# Recognition of a Solidesulfovibrio solute-binding protein by a nanobody

The starting design was a 121-residue nanobody that set all three of its CDR loops against a largely helical site on the target, a family 3 extracellular solute-binding protein from Solidesulfovibrio. Every structure and outcome described here came from computational prediction, and none from an assay.

Target sequence: MKKCLFRAILALLAMAPCLTGPVRAAGEPVTLFVFDRQPYYHLDSGRPDGGFLLTLAQIVFRRAGVPYRIREMPPGRILATFETEDVNSCAVGWLQTPARQRFARFSAPIYVNKPLGVAVRAPLAAKDGPQPLGDLLKKHWKWGLRLGFSYGQALDAAFAAAPAGTVTRFSDPTIMLRLLAKGRLDAILIEPEELSWLLEREPRLAAAMRFVPLAGAKPRARHIMCDDAVSPDVMRRLDAAIDEILGPASDTIRRTEAMRH

Starting design: QVQLVESGGGLVQAGGSLRLSCAASGYTYGILSMGWFRQAPGKEREGVAAMNLVSDSTLYADSVKGRFTISRDKGKNTVYLQMDSLKPEDTATYYCAAYVVGGRLSLDDHWGQGTQVTVSS

In silico complex, binder last:
């Protein structure tokens, strides 16, 4: 309603009434908002330079025949933009939540995260298998967490209740991993994908730590999130491309092989 | 290095059943989909069944729908192809394929070596 009235004001009085839907950017590229977070997204001077979710999203857009351009934007600003504007944009690899469904549309899932866990300094890792966070917190360890990250309500509350000095927060995960390896941290809360990426860069650190899964941590699906200016036809084409790429039928594989010639 | 290992092929009489399995290893970030393809002598390779490991949705070729079932183990990247009511025209080399997120953040198709299924009259 509000968005339709805004567009009707720009259309001049001689134009069709406000019964038309949002202005579609047919032929205009979809803006793909991205922020830097390895291994999911990597940008070099605002240009795509890796990250497997960013790479997969580009393959999906190309297969769908949907023109796009990439723009770097911090995640808080991405959400604020989606909540207040329709600028013909999508964001890559976002969780579908009821709150977000009120202002955005979501593709079929493109990835499912491995469950969250803990990288523990090797001498302190005594037990195999998933561990409850409460048991780990009783050990009076020094924890590293990412600055500005939420790990979900329960985990955030558990760390907020811990004694002062228990947690140090880091903007640079490389520094955090090195401090763990040096014994200045005992544990870091991390997704397995991020840990694998960090250790690929510094493989000598792998012997200094063990990954401990958290009991009750669940896989989480990630989607392409789009604003209401992105047409339903574009959303259908994105979903069809996801089905083709992730559901290999003979036709999909044959087309992919031909494109590689 | 990503490896896909098929097993369960063999010789079976028409109307019989066979179960193929494909075990994946050597991936770093995950497998996005897995599927089964087949190639009979003198024919092009064709898709048989696929599973989207992100959504758990499945897809079947029309020629096998209702006779073949793709499934997976929870917690493992192993998929199965249950083949029932087998016909001589199902005779082929069966290949497992996967779309994988590799250790250098690459997105590539990987193929197994194949397993022979022969259906006799």
């Amino acid at each position: 309603m509000k968005k339709c009235l805004f567009r009707a004001i720009l259309a001049l009085l001689a134009m069709a009434p406000c019964l038309t839907g949002p202005v579609r950017a047919a032929g205009e590229p979809v803006t793909l908002f991205v922020f830097d977070r390895q291994p999911y997204y990597h940008l070099d001077s605002g240009r795509p330079d890796g990250g497997f979710l960013l790479t997969l999203a580009q393959i999906v857009f190309r297969r769908a025949g949907v023109p796009y351009r990439i723009r770097e934007m911090p995640p808080g600003r991405i959400l604020a933009t989606f909540e207040t504007e329709d600028v013909n944009s999508c964001a890559v690899g976002w969780l579908q939540t009821p709150a977000r469904q009120r202002f955005a549309r979501f593709s079929a899932p493109i990835y499912v995260n491995k469950p969250l866990g803990v990288a523990v300094r090797a001498p302190l890792a005594a037990k195999d298998g998933p561990q409850p966070l409460g048991d780990l917190l009783k050990k009076h360890w020094k924890w590293g967490l990412r600055l500005g990250f939420s790990y979900g309500q329960a985990l955030d509350a558990a760390f907020a209740a811990a004694p002062a000095g228990t947690v140090t927060r880091f903007s640079d995960p490389t520094i955090m991993l090195r401090l763990l390896a040096k014994g200045r941290l005992d544990a870091i809360l991390i997704e397995p994908e991020e840990l694998s990426w960090l250790l690929e860069r510094e493989p000598r650190l792998a012997a200094a730590m063990r990954f401990v899964p958290l009991a009750g941590a669940k896989p989480r699906a990630r989607h392409i999130m789009c604003d209401d200016a992105v047409s339903p036809d574009v959303m259908r084409r994105l979903d069809a491309a996801i089905d083709e790429i992730l559901g290999p039928a003979s036709d999909t594989i044959r087309r992919t092989e031909a494109m590689r010639h | 290095q990503v490896q896909l290992v098929e097993s369960g092929g063999g010789l079976v009489q028409a109307g019989g059943s066979l179960r193929l399995s494909c075990a994946a290893s050597g991936y770093t970030y995950g497998i996005l989909s897995m599927g089964w393809f087949r190639q009979a002598p003198g024919k092009e390779r064709e898709g048989v069944a696929a599973m989207n490991l992100v959504s758990d949705s499945t897809l079947y070729a029309d020629s096998v729908k209702g006779r073949f079932t793709i499934s997976r183990d929870k917690g493992k990247n192993t998929v199965y192809l249950q083949m029932d009511s087998l016909k001589p025209e199902d005779t082929a080399t069966y290949y497992c394929a996967a779309y994988v997120v590799g250790g250098r953040l690459s997105l590539d198709d990987h193929w197994g070596q194949g397993t022979q299924v022969t259906v006799s009259s």

Residues are numbered sequentially along each chain, without an antibody scheme. In CDR1, Tyr29 lay against the target's Pro39, Phe52 and Glu193, with a backbone hydrogen bond to target Tyr111 and a hydrogen bond to target Glu200. Its neighbour Thr28 made a backbone hydrogen bond to target Lys114.

The binder's Leu32, Asn52, Val54 and Tyr99 gathered around target Leu246, while binder Ser33 bonded to that leucine's backbone. In CDR3, Val101 met target Phe52, Leu105 met target Pro39, and Leu107 rested on target Thr55 and Leu56. Each mutant was built on the current lead and compared with it, and its mutations were kept only if it came out ahead.

## Isoleucine in place of Tyr99, phenylalanine in place of Leu105

These two CDR3 mutations amounted to a predicted downgrade to binding. The pose shifted, and binder position 99 exchanged target Leu246 for Ile253. Binder Phe105 kept the leucine's contact with target Pro39 and also reached the target's Phe52 and Trp197. Aromatic rings often pack well together, but any gain may have been outweighed by the move away from Leu246.

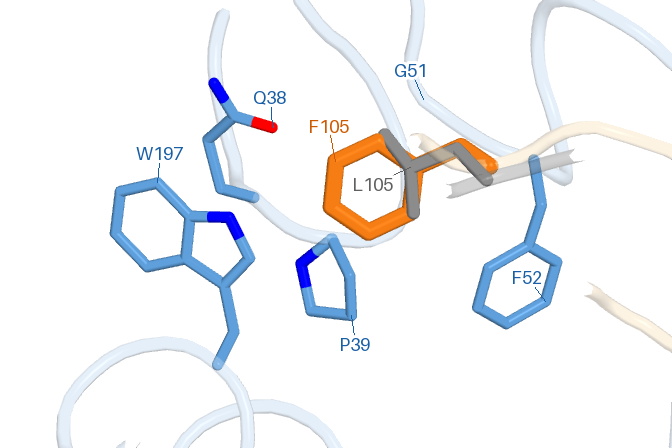
Phenylalanine in place of Leu105 near target Pro39, Phe52 and Trp197, with the old binder laid onto the new pose (old side chain gray, new one orange, target residues blue). Here and below, any dashes link polar atoms that lie close in one sampled model; the text follows the consensus of the predictions, so the two can differ.

## Threonine in place of Asn52, methionine in place of Leu59, glutamate in place of Leu105

Under these three mutations, the predicted affinity moved downward. In a shifted pose, binder Thr52 still met target Leu246, but binder Val54 no longer did. Binder position 59 moved from target Ala249 to Pro248, while Glu105 left target Pro39 and only grazed target Thr55. Lost nonpolar packing was a plausible cause, though no single mutation could be blamed.

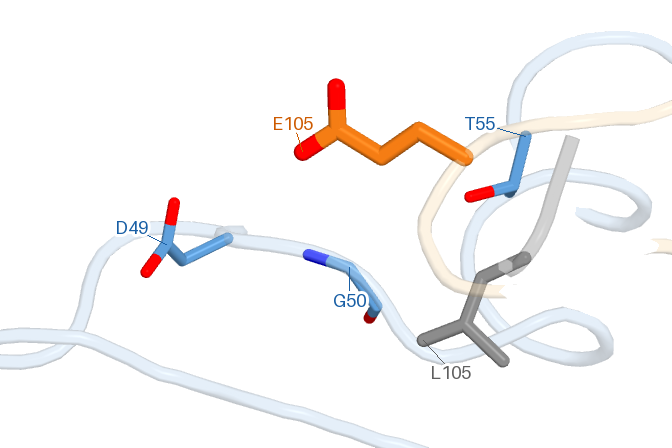
Glutamate in place of Leu105 near target Asp49, Gly50 and Thr55, with the old binder laid onto the new pose.

## Arginine in place of Val54, glycine in place of Ser55, phenylalanine in place of Leu107

If tested, this triple mutant was expected to come out far behind the current lead. It could not be placed reliably on the target. Binder Val54 had nestled among the target's Pro109, Ile110, Tyr111 and Leu246, a mostly nonpolar setting probably ill suited to a long, charged arginine. Binder Ser55 had made no lasting contact, but a more flexible glycine there, or a ring at position 107, could also have contributed.

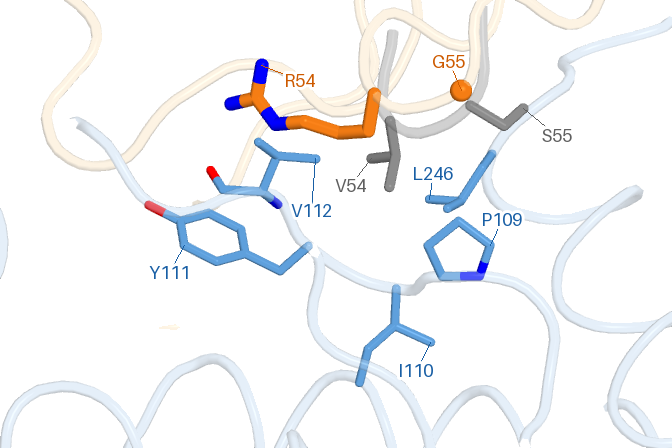
Arginine in place of Val54 and glycine in place of Ser55, laid onto the earlier pose near target Pro109, Ile110, Tyr111 and Leu246.

## Arginine in place of Ser57

Relative to the current lead, this CDR2 mutation was predicted to be neutral for binding. The serine had no consistent partner, whereas the arginine formed a salt bridge with target Asp243. Surface ion pairs often barely repay the cost of shedding water and ordering a long side chain, which may explain the result. The starting design remained the current lead.

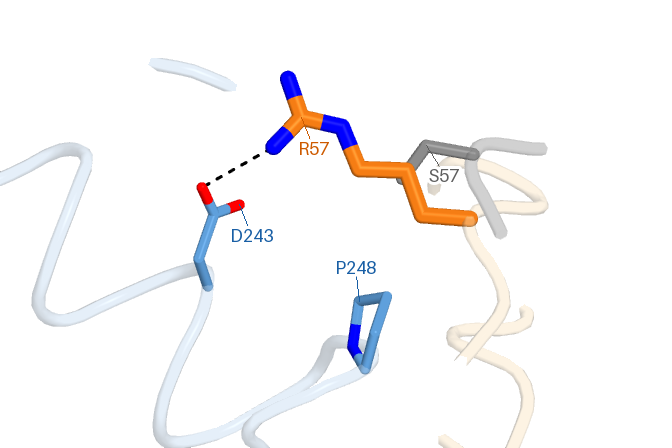
Arginine in place of Ser57, with target Asp243 and Pro248.

## Aspartate in place of Leu32, serine in place of Asn52, leucine in place of Tyr99

This combination was best thought of as a large downgrade to modelled binding. No trustworthy pose emerged. All three original side chains had touched target Leu246, so much of its surroundings changed at once. A carboxylate beside that leucine was a natural suspect, because burying an unpaired charge is costly, but its effect was not isolated.

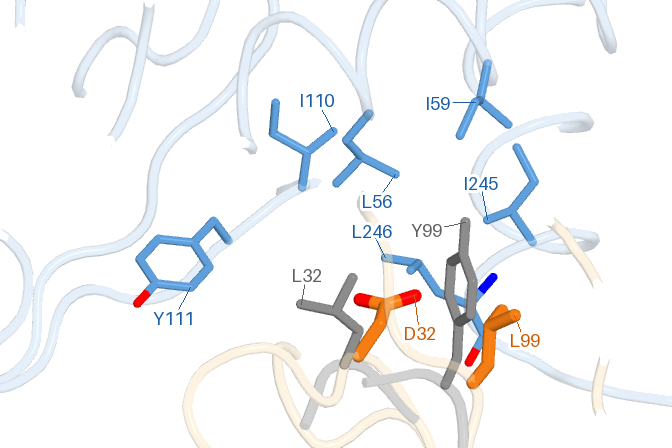
Aspartate in place of Leu32 and leucine in place of Tyr99, laid onto the earlier pose near target Leu56, Ile245 and Leu246.

## Arginine in place of Val101

With this single mutation, the computed affinity fell steeply. The binder's valine had rested against target Phe52, and the arginine mutant found no dependable binding position. Although arginine can stack on aromatic rings, this spot apparently favored a compact, nonpolar side chain.

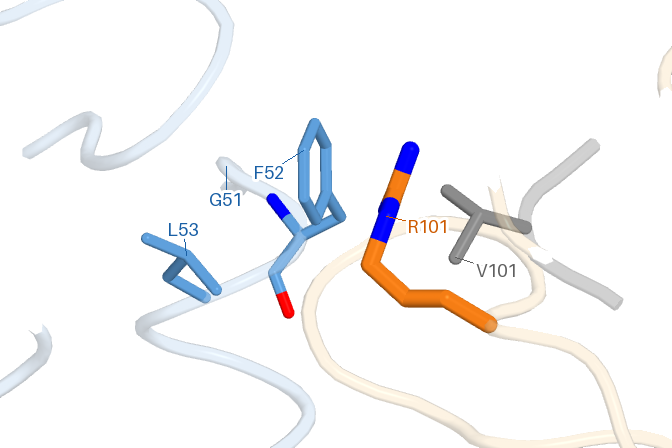
Arginine in place of Val101, laid onto the earlier pose near target Gly51, Phe52 and Leu53.

## Threonine in place of Leu107

In a test, the threonine mutant would be expected to trail the current lead by a wide margin. Binder Leu107 had covered target Thr55 and Leu56, and without it the pose became uncertain. Threonine is shorter, more polar and branched close to the backbone, so it probably could not cover that helical surface as leucine had.

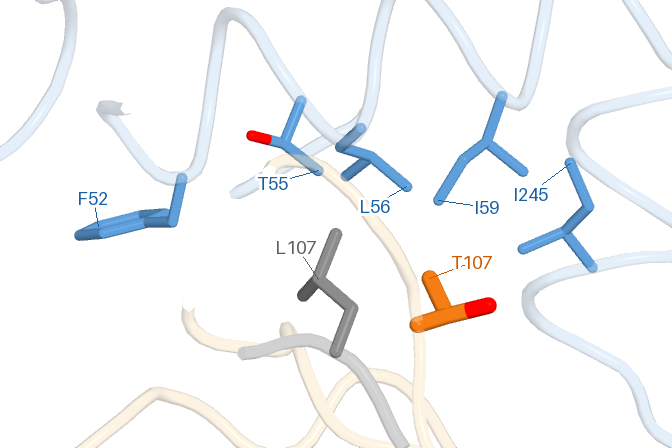
Threonine in place of Leu107, laid onto the earlier pose near target Thr55, Leu56, Ile59 and Ile245.

## Leucine in place of Val54, valine in place of Leu107

This pair was predicted to be highly detrimental to binding. Both side chains stayed aliphatic, yet no convincing complex resulted. Leucine may have crowded the niche beside target Ile110 and Tyr111, or valine may have fallen short of target Thr55 and Leu56. Either reading suggested that shape mattered as well as hydrophobicity.

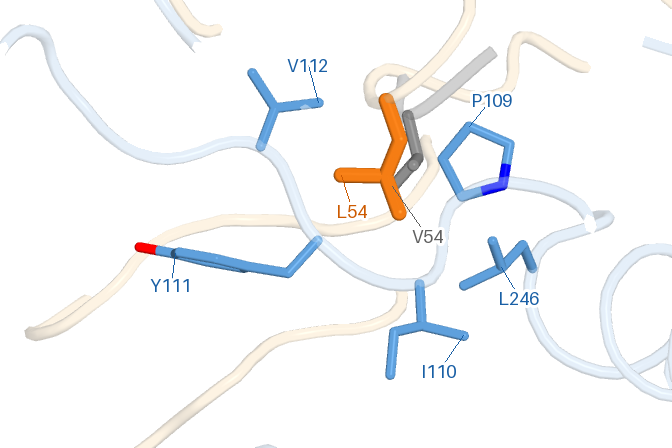
Leucine in place of Val54, with target Pro109, Ile110, Tyr111, Val112 and Leu246.

## Glycine in place of Ala50, tryptophan in place of Leu107

Together these mutations counted as a downgrade to predicted binding. Lacking alanine's methyl group, binder Gly50 only brushed target Pro248. The pose shifted, binder Trp107 lay on target Thr252 instead of Thr55 and Leu56, and binder Leu105 lost target Pro39. The indole was perhaps too bulky for the leucine's seat.

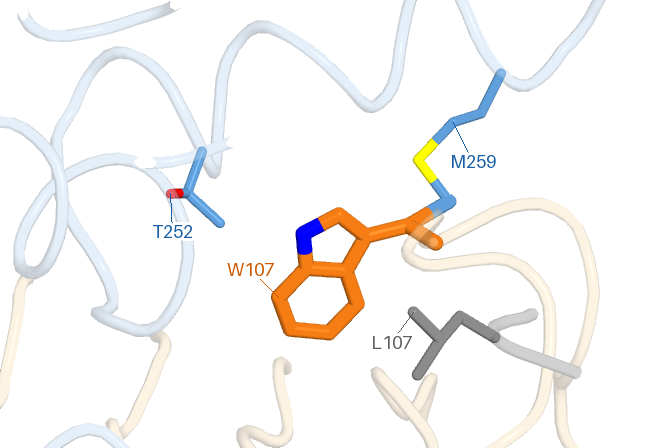
Tryptophan in place of Leu107 near target Thr252 and Met259, with the old binder laid onto the new pose.

## Histidine in place of Tyr29, phenylalanine in place of Asn52

Under these two mutations, the modelled affinity dropped sharply. The mutant's placement was too uncertain to reveal new contacts. The smaller, more polar histidine may have covered target Pro39 and Phe52 poorly, while the new phenylalanine may have needed more room than the asparagine had occupied beside target Leu246.

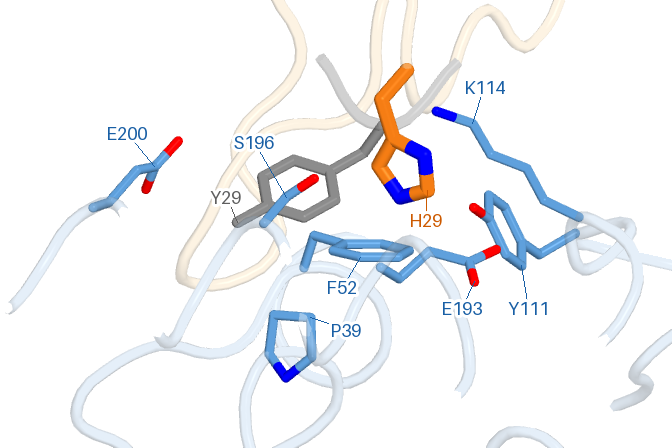
Histidine in place of Tyr29, laid onto the earlier pose near target Pro39, Phe52, Glu193 and Glu200.

## Phenylalanine in place of Tyr29, serine in place of Gly30, aspartate in place of Leu105

If tested, this mutant was expected to finish about level with the current lead. Binder Phe29 lost the tyrosine's hydrogen bonds but kept its packing and added target Trp197. Binder Ser30 skimmed target Phe52, and binder Asp105 traded target Pro39 for a salt bridge with target Arg62.

As the pose shifted, the binder's Ser33, Phe37 and Ser57 gained contacts with target Thr252, Thr256 and Pro248, respectively, while its Thr28 lost target Lys114 and its Leu107 lost target Leu56. Gains and losses seemed to cancel, and the starting design remained the current lead.

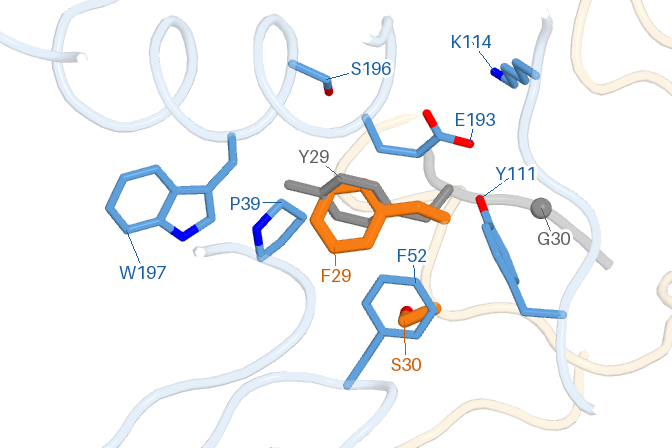
Phenylalanine in place of Tyr29 and serine in place of Gly30, with target Pro39, Phe52, Glu193 and Trp197.

## Lysine in place of Tyr99

This mutation was predicted to be beneficial for binding, and the mutant became the current lead. The tyrosine had pressed against target Leu246, whereas the lysine only grazed target Ile245 and Ala249, so its own contacts did not explain the gain.

The benefit may have come from the accompanying shift in pose. Binder Leu105 moved from target Pro39 onto Thr55 and Leu56, and binder Leu107 moved from target Leu56 to Ile245.

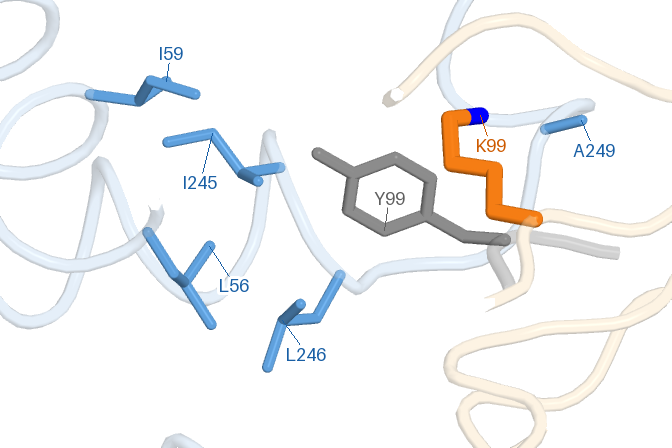
Lysine in place of Tyr99, with target Leu56, Ile59, Ile245, Leu246 and Ala249.

## Valine in place of Thr28, lysine in place of Tyr29, isoleucine in place of Val54

These mutations represented a large predicted downgrade to binding and were not kept. Binder Val28 lost the backbone hydrogen bond to target Lys114. Binder Lys29 still touched target Pro39 and Phe52, but lost target Glu193 and the bond to target Tyr111. Binder Ile54 retained most of the valine's contacts.

The pose shifted, and despite some new packing elsewhere, the binder's Val101 and Leu105 both left target Phe52. Poorer coverage of that ring was one possible cause.

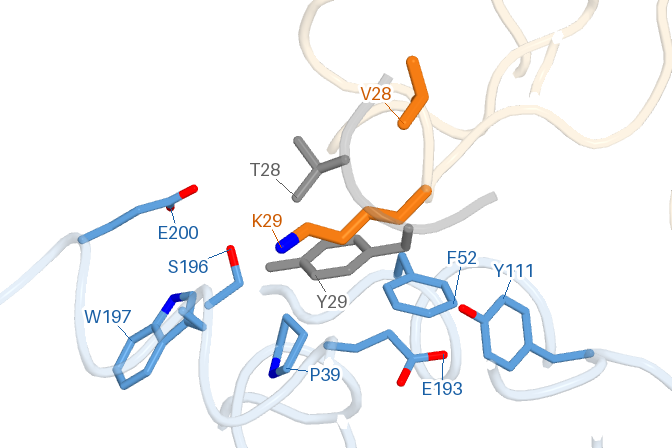
Lysine in place of Tyr29 and valine in place of Thr28, with target Pro39, Phe52, Tyr111 and Glu193.

## Threonine in place of Ser33, arginine in place of Ser57, tyrosine in place of Asp109

Under these three mutations, the predicted affinity moved upward, and all joined Lys99 in the current lead. Binder Thr33 hydrogen-bonded to the backbone of target Leu246, which the serine had by then only brushed. Binder Tyr109 lay against target Thr252 and Met259, where the aspartate had scarcely reached target Ala249.

Binder Arg57 again paired with target Asp243, and binder Lys99 gained a hydrogen bond to the backbone of target Ile245. Since Arg57 alone had been neutral on the starting design, the gain probably depended on the other changes or on the combination.

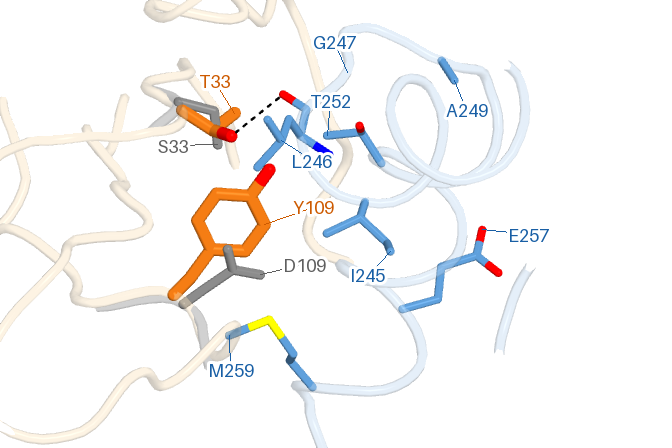
Tyrosine in place of Asp109 and threonine in place of Ser33, with target Leu246, Ala249, Thr252 and Met259.

## Serine in place of Asn52, glutamate in place of Asp108

Put to a test, this double mutant was expected to come out ahead of the current lead, and both mutations were kept. The asparagine had lain along target Leu246, Gly247 and Pro248. The smaller serine stayed against Gly247 and hydrogen-bonded to the backbone of Leu246. Neither acidic residue at binder position 108 held a lasting contact.

The binder's Leu32 and Val101 gained packing on target Leu56, with Val101 also reaching target Thr55, while binder Thr28, Tyr29 and Thr33 lost hydrogen bonds. The contacts made serine the likelier contributor, but the two mutations were not separated.

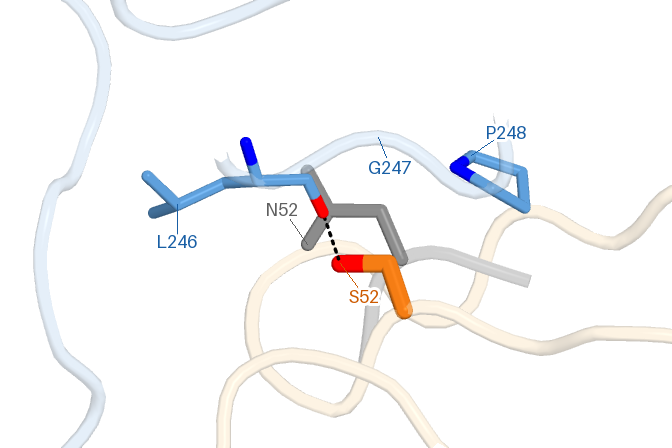
Serine in place of Asn52, with target Leu246, Gly247 and Pro248.

## The resulting design

This last mutant was the best overall, with a confidently modelled interface and far better predicted binding than the start. Its new residues were Thr33, Ser52, Arg57, Lys99, Glu108 and Tyr109.

Final design: QVQLVESGGGLVQAGGSLRLSCAASGYTYGILTMGWFRQAPGKEREGVAAMSLVSDRTLYADSVKGRFTISRDKGKNTVYLQMDSLKPEDTATYYCAAKVVGGRLSLEYHWGQGTQVTVSS

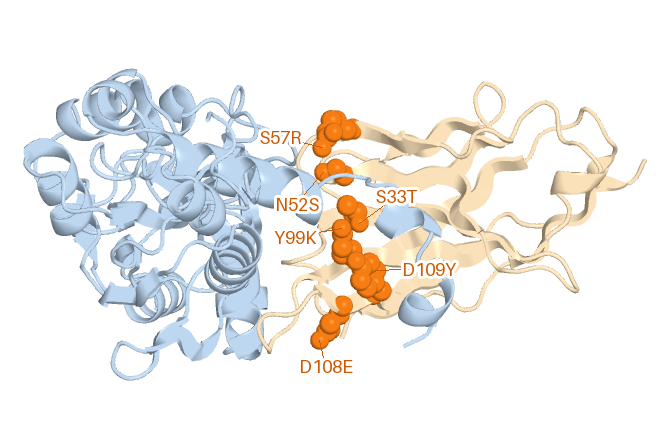
The whole final complex, with the target pale blue, the binder pale orange and the side chains that differ from the start as orange spheres.

## What this target wants from a binder

The predictions favored nonpolar side chains of well-matched size: binder Val54 against target Pro109 to Tyr111 and Leu246, binder Leu32 and Val101 against target Leu56, and binder Leu107 against target Ile59 and Ile245. Binder position 29 appeared to prefer tyrosine or phenylalanine over target Pro39 and Phe52. The binder's Phe37, Ala50 and Leu59 extended the packing around target Ile253, and its Leu105 lay along target Thr55, Gln58 and Arg62.

Beside this packing, the predictions favored polar residues able to reach the target's backbone at Ile245 and Leu246, namely lysine at binder position 99 and serine at 52. Only the lysine improved the design in isolation. The salt bridge from binder Arg57 to target Asp243 fitted the interface but brought no clear gain alone.

The clearest things to avoid were arginine at binder position 101 and threonine at 107, each of which caused a large predicted loss by itself. Every other replacement of Leu107, every replacement of Val54, aspartate at 32, and histidine or lysine at 29 also fared poorly, although only tried alongside other mutations. Overall, the predictions favored preserving these nonpolar side chains and adjusting the residues around them.